# Mutating a nanobody against a putative ArsR family regulator

The target was a putative bacterial ArsR family transcriptional regulator: MPPQPSEPDAADLDLPRVLRALADPVRLDIVRYAHAHPGAPCSTILADVPKSTASHHWRVLREAGLLHQEPAGRQKLNHLRKAEVDTAYPGLLDAVLAGRE

The starting binder was a 121-residue nanobody (VHH): QVQLVESGGGVVQPGRSLRLSCAASGFTSGIGAMGWYRQAPGKQRELVASIDLAVDRTNYADSVKGRFTISRDNSKNTMYLQMNSLKPEDTAVYYCAKGSPGSYRGKMDYWGQGTQVTVSS

The two are predicted to dock like this:
Amino acid sequence: MPPQPSEPDAADLDLPRVLRALADPVRLDIVRYAHAHPGAPCSTILADVPKSTASHHWRVLREAGLLHQEPAGRQKLNHLRKAEVDTAYPGLLDAVLAGRE
Amino acid sequence: QVQLVESGGGVVQPGRSLRLSCAASGFTSGIGAMGWYRQAPGKQRELVASIDLAVDRTNYADSVKGRFTISRDNSKNTMYLQMNSLKPEDTAVYYCAKGSPGSYRGKMDYWGQGTQVTVSS
């Protein structure tokens, strides 16, 4: 079993990995957007970013357990895993979502 | 690749209203910041209003608070500036601007050509 599955179970969330995923201005914006717009497709969120750069951001957020990506045909729909992260780390995402910088 | 086109400028009497539009085209992300800046003759360009696209959080220059409203159409990549109770000191070229996703402290990477607003009796 790979040590970091594509979307870890809530019991396997890792605080350093979550914090590293949040330590980027683009990923902070993605997390805030996904909270405000549940189910937004990737193409709506990151349209003017190179594909390899966009893929990196999606992977980092998914593997940290912050984001669930639901397949919908050719698209992936993004859901912030707020309830699971709040259970593991109470108050963490609330601070991220309330603050801008 | 991103193009910003302003419209809606003109000459108006004090106390009247104008609505500026900024149509964005090209590959545009749903995150980042957009804003309106203005530059009067002999002055530096200044921020008038901005909006964080992820959460629609707005910010205004003190000189326009309560008179100007920034908004956007969620479906059209179009930003608006409603300018009410216009004063002669609002006379300037107004520029639409957009930052890239994650731009540091609202840095703007794309700029429109500007539209003239003149408030005079």

The site on the target included a helical stretch carrying Pro25, Asp29 and Tyr33, further helical residues at Thr44 and Ile45, and a loop from Leu46 to Val49. It offered hydrophobic surface flanked by the acidic Asp29 and Asp48, and the nanobody approached it with all three CDRs.

Numbering is sequential along each chain and follows no antibody scheme. All structures and binding outcomes here were computed, not measured.

## 1. Gly102Asp

Gly102, in the binder's CDR3, hydrogen-bonded through its backbone to target Asp29. The model said Gly102Asp weakened the interface.

The mutant could not be placed reliably, so its contacts were unknown. A carboxylate beside target Asp29 would probably be repelled, and the loop may also have needed glycine's flexibility.

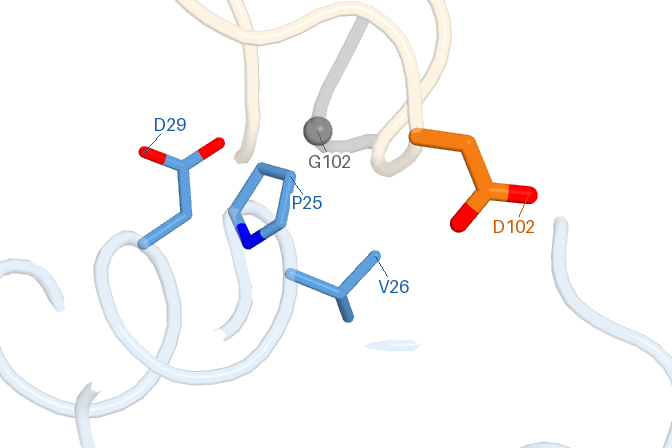
Gly102Asp near target Pro25, Val26 and Asp29, with the old side chain in gray, the new one in orange and target residues in blue. The close-ups each come from a single predicted structure, whose polar contacts are dashed; some don't hold up in repeat predictions, and the text doesn't count them.

## 2. Gly30Ile

In CDR1, Gly30 made backbone-to-backbone hydrogen bonds with target Thr44 and Ile45. The Gly30Ile mutant showed essentially unchanged predicted binding and was not kept.

Isoleucine gave up those bonds and lay against target Tyr33, Thr44 and Ile45. The added packing seems to have roughly paid for the lost hydrogen bonds.

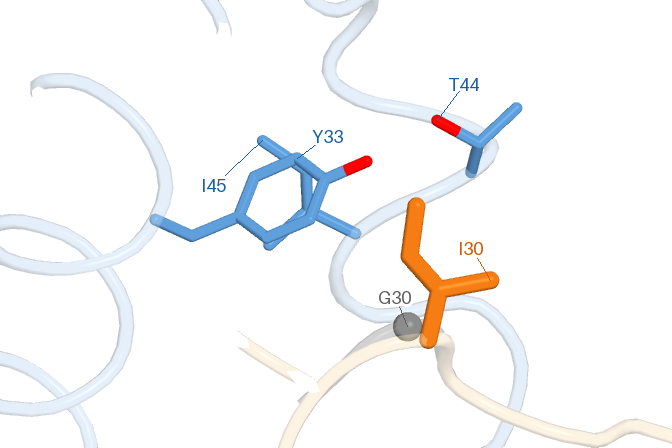
Gly30Ile beside target Tyr33, Thr44 and Ile45.

## 3. Ile31Arg

Binder Ile31 nestled among target Asp29, Tyr33, Ile45 and Leu46. Set against the starting design, Ile31Arg was a weaker predicted binder.

No dependable pose emerged. Although arginine might have paired with target Asp29, the rest of this patch is largely hydrophobic and probably made a poor home for a charge.

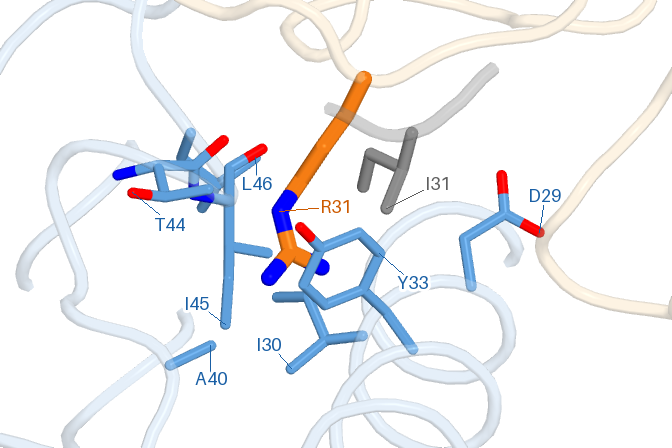
Ile31Arg laid onto the earlier design's pose, among target residues including Asp29, Tyr33, Ile45 and Leu46.

## 4. Ile31Ala

The same isoleucine, with its contacts around target Tyr33 and Ile45, was trimmed to alanine. According to the model, this weakened the interface.

Again the binding geometry was uncertain. Alanine adds no charge, so the two mutations together suggested that the position needed hydrophobic bulk.

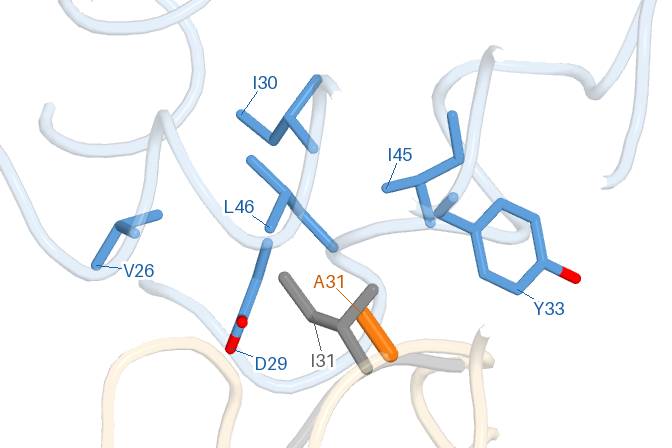
Ile31Ala with target Val26, Asp29, Ile30, Tyr33, Ile45 and Leu46.

## 5. Ser100Lys

Ser100 in CDR3 had no consistent contact with the target. The Ser100Lys mutant showed better predicted binding and became the best design so far.

The lysine only grazed target Asp48, but binder Tyr110 gained a hydrogen bond to that residue, while binder Ala54 left target Tyr33. No salt bridge appeared, so the benefit may have come from general charge attraction or a shift in CDR3.

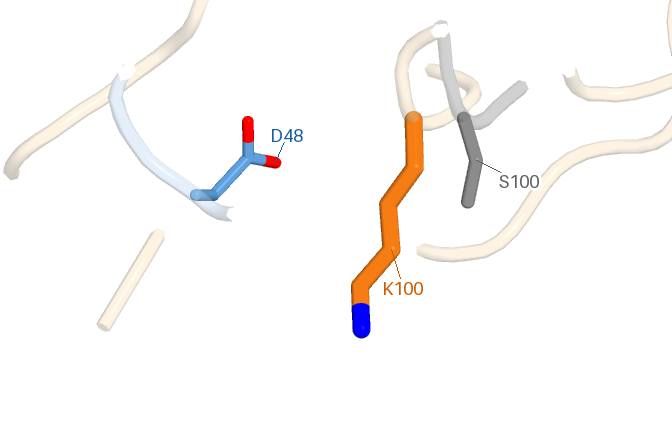
Ser100Lys and target Asp48.

## 6. Ser29Val + Asp52Gly + Ser103Lys

Binder Ser29 hydrogen-bonded to the target backbone at Ala47 and Asp48 and to the Asp48 side chain. In CDR2, Asp52 formed a salt bridge with target Arg100 but lay near the like-charged target Asp29, while Ser103 in CDR3 had no regular partner. Compared with the best design so far, the triple mutant was predicted to bind more weakly.

The new residues merely brushed the target. Binder Leu53 and Gly102 gained contacts with target Asp29, but binder Gly30 lost its backbone hydrogen bonds. Loosening CDR1 was a plausible cause, though the three mutations could not be separated here.

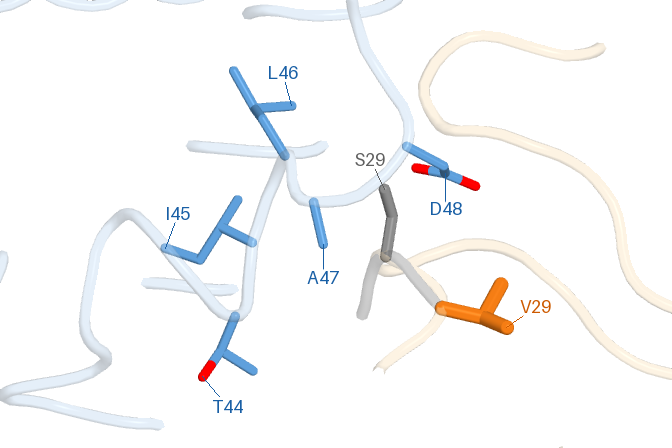
Ser29Val beside the target stretch from Thr44 to Asp48.

## 7. Ser29Phe + Gly30Ser + Ile31Leu

Binder Ser29 and Gly30 hydrogen-bonded along the target between Thr44 and Asp48, and binder Ile31 occupied the hydrophobic patch. The mutant showed about the same computed binding and was not carried forward.

Phe29 found no lasting contact. The new Ser30 met target Tyr33 and bonded to the backbone of target Thr44 and Ile45, and Leu31 kept most of isoleucine's packing. Binder Thr28 also engaged target Ala47 and Asp48. These gains may have offset the losses, which included the bond from binder Tyr110.

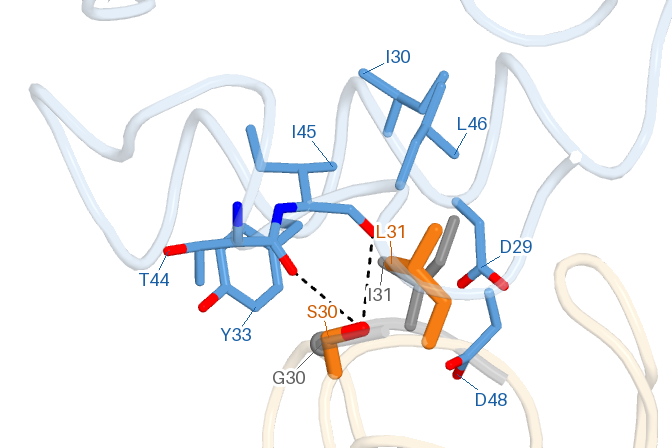
Ile31Leu and Gly30Ser with target residues including Asp29, Tyr33, Thr44 and Ile45.

## 8. Pro101His

Pro101 in CDR3 rested on target Val26, Leu46 and Val49. The model indicated that Pro101His weakened the interface.

Histidine touched target Pro25 instead, and binder Ile31 and Tyr110 lost their contacts with target Ile45 and Asp48, respectively. Gains elsewhere did not make up for this. The compact, nonpolar proline probably fitted the aliphatic surface better than a larger, polar ring.

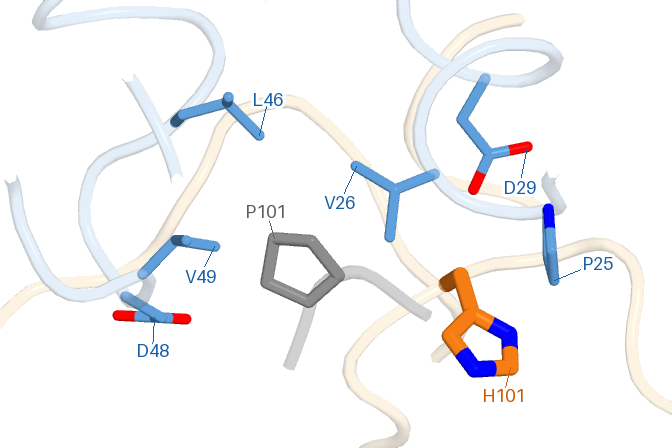
Pro101His among target residues including Pro25, Val26, Leu46 and Val49.

## 9. Ser29Leu

This time binder Ser29, the hydrogen-bonding partner of target Ala47 and Asp48, was changed alone. Relative to the best design so far, Ser29Leu was a weaker binder in the prediction.

Leucine hardly reached target Thr44, and binder Gly30 lost its backbone bonds, although binder Lys98 gained a salt bridge to target Asp48. The serine hydroxyl likely helped seat CDR1. Phenylalanine may have been tolerated in mutant 7 because its neighbours changed too.

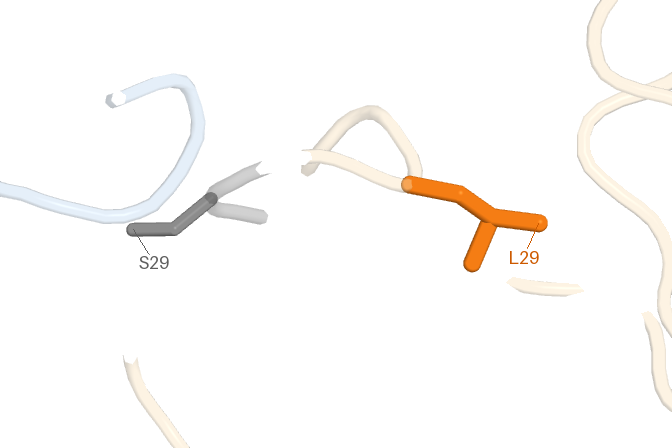
Ser29Leu, with the old binder laid onto the new pose and no target residue close enough to draw.

## 10. Gly30Pro

Binder Gly30 still bonded to the backbone of target Thr44 and Ile45. The model said Gly30Pro strengthened the interface, and it joined Ser100Lys in the best design so far.

Proline, which has no backbone NH to donate, traded those bonds for packing against target Tyr33, Thr44 and Ile45. Binder Thr28 gained contact with target Ala47 and a backbone hydrogen bond to target Asp48, while the binder's Ser29 side chain switched to the backbone of target Ile45. The rigid ring may have stabilized this arrangement.

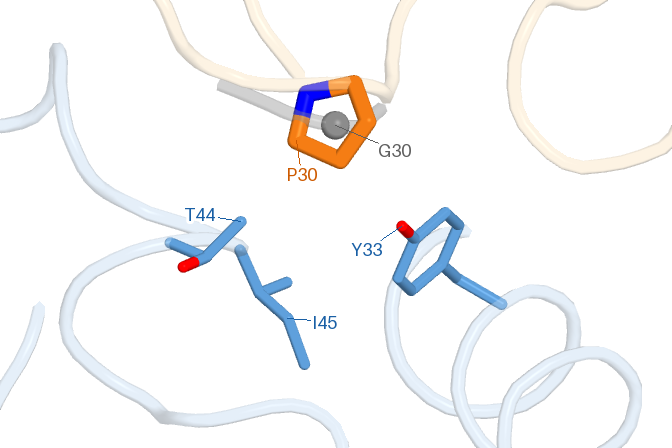
Gly30Pro beside target Tyr33, Thr44 and Ile45.

## 11. Thr28Ile

Binder Thr28 now leaned on target Ala47, with its backbone bonded to target Asp48. The Thr28Ile mutant showed poorer predicted binding.

Isoleucine only skimmed target Ala47, and neither it nor binder Ser29 kept a backbone bond to target Asp48. A larger, wholly nonpolar side chain apparently disturbed this edge of CDR1.

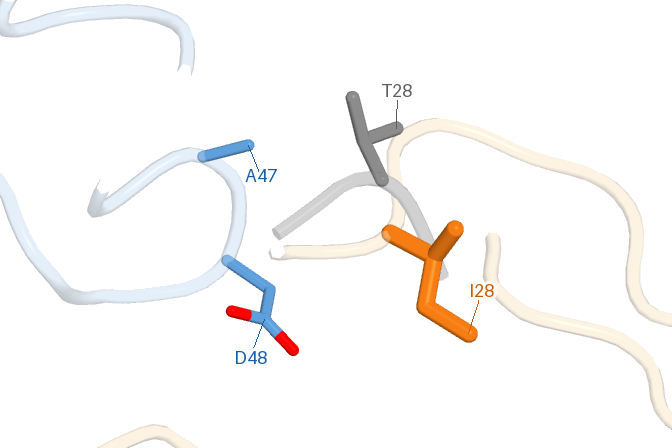
Thr28Ile with target Ala47 and Asp48.

## 12. Pro30Val + Ala33Pro + Tyr104Arg

Binder Pro30 sat against target Tyr33, Thr44 and Ile45, whereas binder Ala33 and Tyr104 had no persistent target contacts. Set against the best design so far, this mutant was a weaker predicted binder.

Val30 kept proline's partners and added a backbone bond to target Thr44. The new Pro33 stayed out of the interface, and Arg104 reached target Pro25. Binder Thr28 lost its hold on the target loop, which pointed toward CDR1 without isolating any one mutation.

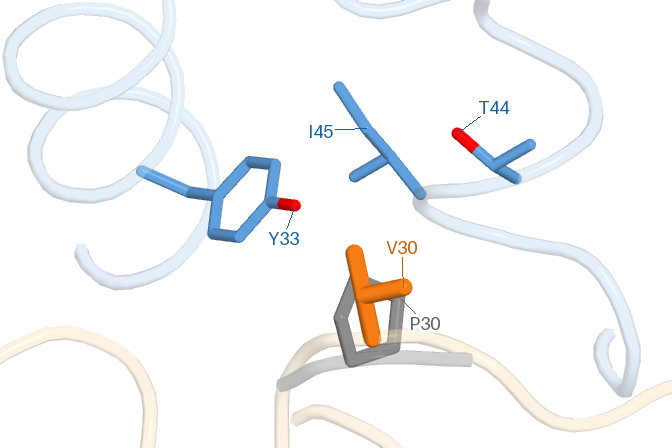
Pro30Val, from the triple mutant, with target Tyr33, Thr44 and Ile45.

## 13. Pro30Ile

Isoleucine replaced the binder proline that covered target Tyr33, Thr44 and Ile45. In the model, Pro30Ile weakened the interface greatly.

It touched the same residues and made a backbone bond to target Thr44, but binder Thr28 disengaged and binder Ser29 returned to its earlier backbone partners. Isoleucine had only matched glycine in mutant 2, so proline's advantage probably lay more in loop shape than in hydrophobic contact.

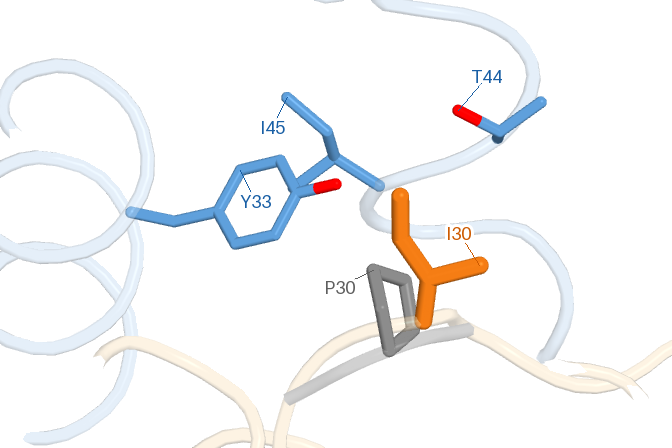
Pro30Ile next to target Tyr33, Thr44 and Ile45.

## 14. Phe27Glu

Phe27 in CDR1 made only glancing contact with target Asp48. The Phe27Glu mutant showed poorer modelled binding.

Glutamate lay at the fringe of target Ala47 and Asp48, and binder Thr28 and Ser29 lost their backbone bonds to the latter. Charge repulsion was one likely reason, and the aromatic ring may also have supported CDR1 from within.

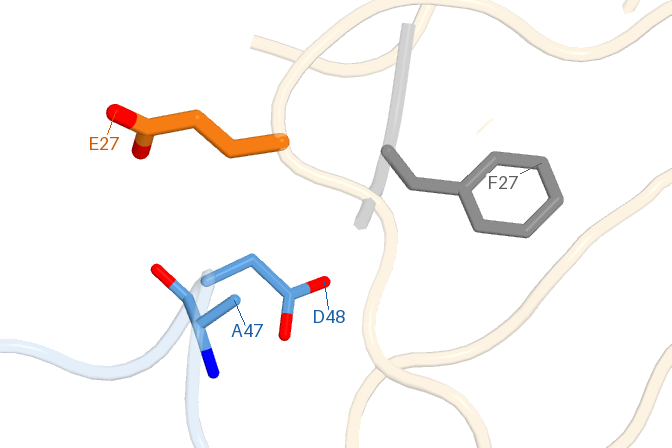
Phe27Glu near target Ala47 and Asp48.

## 15. Pro30Val

Here binder Pro30, on target Tyr33, Thr44 and Ile45, became valine with no accompanying mutations. Compared with the best design so far, the mutant was computed to be a weaker binder.

As in mutant 12, valine kept the packing and bonded to the backbone of target Thr44, while binder Thr28 lost its contacts. This supported the idea that proline positioned its neighbours, and valine alone could have explained that earlier result.

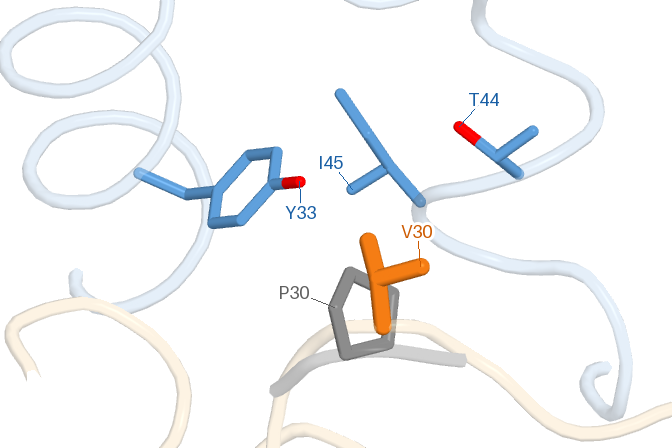
Pro30Val alone, with target Tyr33, Thr44 and Ile45.

## 16. Tyr104Glu

Tyr104 in CDR3 had no stable partner on the target. The model said Tyr104Glu weakened the interface.

Glutamate had none either, and nothing else changed, so the contacts did not explain the result. Longer-range repulsion from the acidic site was one possibility.

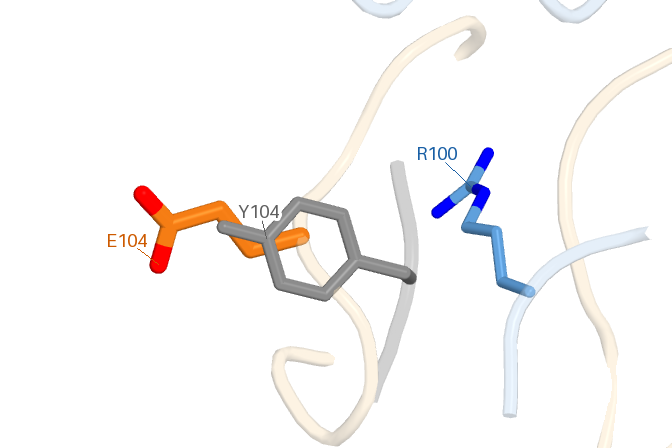
Tyr104Glu and target Arg100.

## 17. Ser103Lys

Binder Ser103 lightly touched target Asp29. The Ser103Lys mutant showed much poorer predicted binding.

Lysine formed no lasting contact, and over in CDR1, Thr28 exchanged its packing and backbone bond for a side-chain hydrogen bond to target Asp48. The long side chain may have shifted the pose, though the contacts hardly explained so large a drop. Positive charge near an acidic residue was evidently not enough.

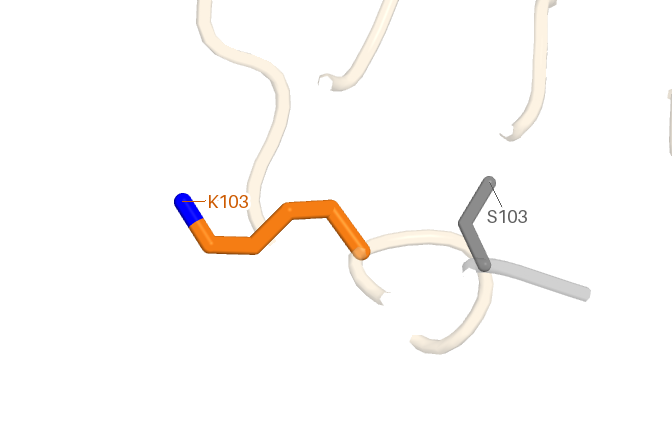
Ser103Lys, with no target residue near enough to be drawn.

## 18. Ile31Leu + Asp52Asn + Tyr104Arg

Binder Ile31 now contacted target Asp29 and Tyr33, binder Asp52 sat close to the like charge of target Asp29, and binder Tyr104 remained unengaged. Set against the best design so far, this mutant was a stronger predicted binder, and all three mutations were kept.

Leu31 retained isoleucine's contacts and also reached target Ile30 and Ile45. Asn52 just touched target Asp29, without the charge conflict. Arg104 lay against target Pro25 and Glu101, hydrogen-bonded to the Pro25 backbone, and formed salt bridges with target Asp29 and Glu101, despite the nearby target Arg32.

Fuller packing, less repulsion and new charge pairing could all have contributed. None of the three mutations was tried alone, so none can take the credit.

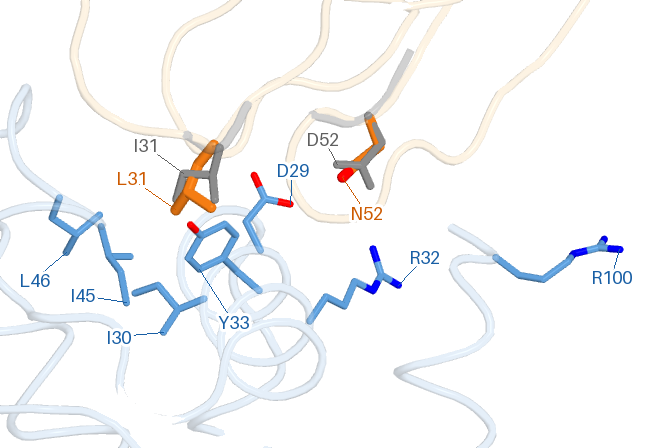
Ile31Leu and Asp52Asn among target residues including Asp29, Ile30, Tyr33, Ile45 and Arg100.

## The final design

The best design overall was mutant 18: QVQLVESGGGVVQPGRSLRLSCAASGFTSPLGAMGWYRQAPGKQRELVASINLAVDRTNYADSVKGRFTISRDNSKNTMYLQMNSLKPEDTAVYYCAKGKPGSRRGKMDYWGQGTQVTVSS

It differed from the start by Gly30Pro + Ile31Leu + Asp52Asn + Ser100Lys + Tyr104Arg. Its predicted binding was far better, although confidence in the modelled interface was only moderate.

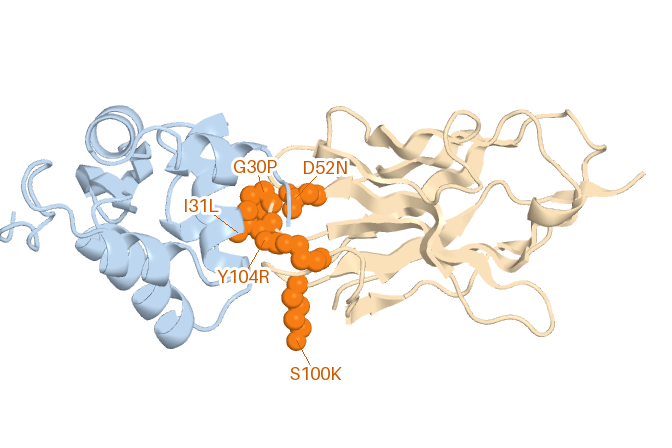
The final complex, with the target in pale blue, the binder in pale orange and the side chains that differ from the start as orange spheres.

## What this target wants from a binder

In CDR1, the predictions favored small polar residues, Thr28 and Ser29, along the target loop around Asp48. They preferred proline at binder position 30 to glycine, valine or isoleucine. Position 31 suited a large aliphatic side chain, leucine or isoleucine, against target Tyr33 and Ile45, and fared worse with alanine or arginine.

In CDR3, they favored Lys100, Pro101 against target Val49, and the small Gly102 and Ser103 near target Asp29. The best combination also placed the binder's positive Arg104 and neutral Asn52 beside that aspartate. Binder Ala54, Val55 and Arg57 completed the interface at target Tyr33, Arg32 and Leu97, respectively, but were never varied.

The predictions argued against acidic residues at binder positions 27, 102 and 104, lone hydrophobic replacements at 28 or 29, histidine at 101 and lysine at 103. They rewarded positive charge only in particular places, and many of the mutants they penalized had disturbed the hydrogen bonds between CDR1 and the target.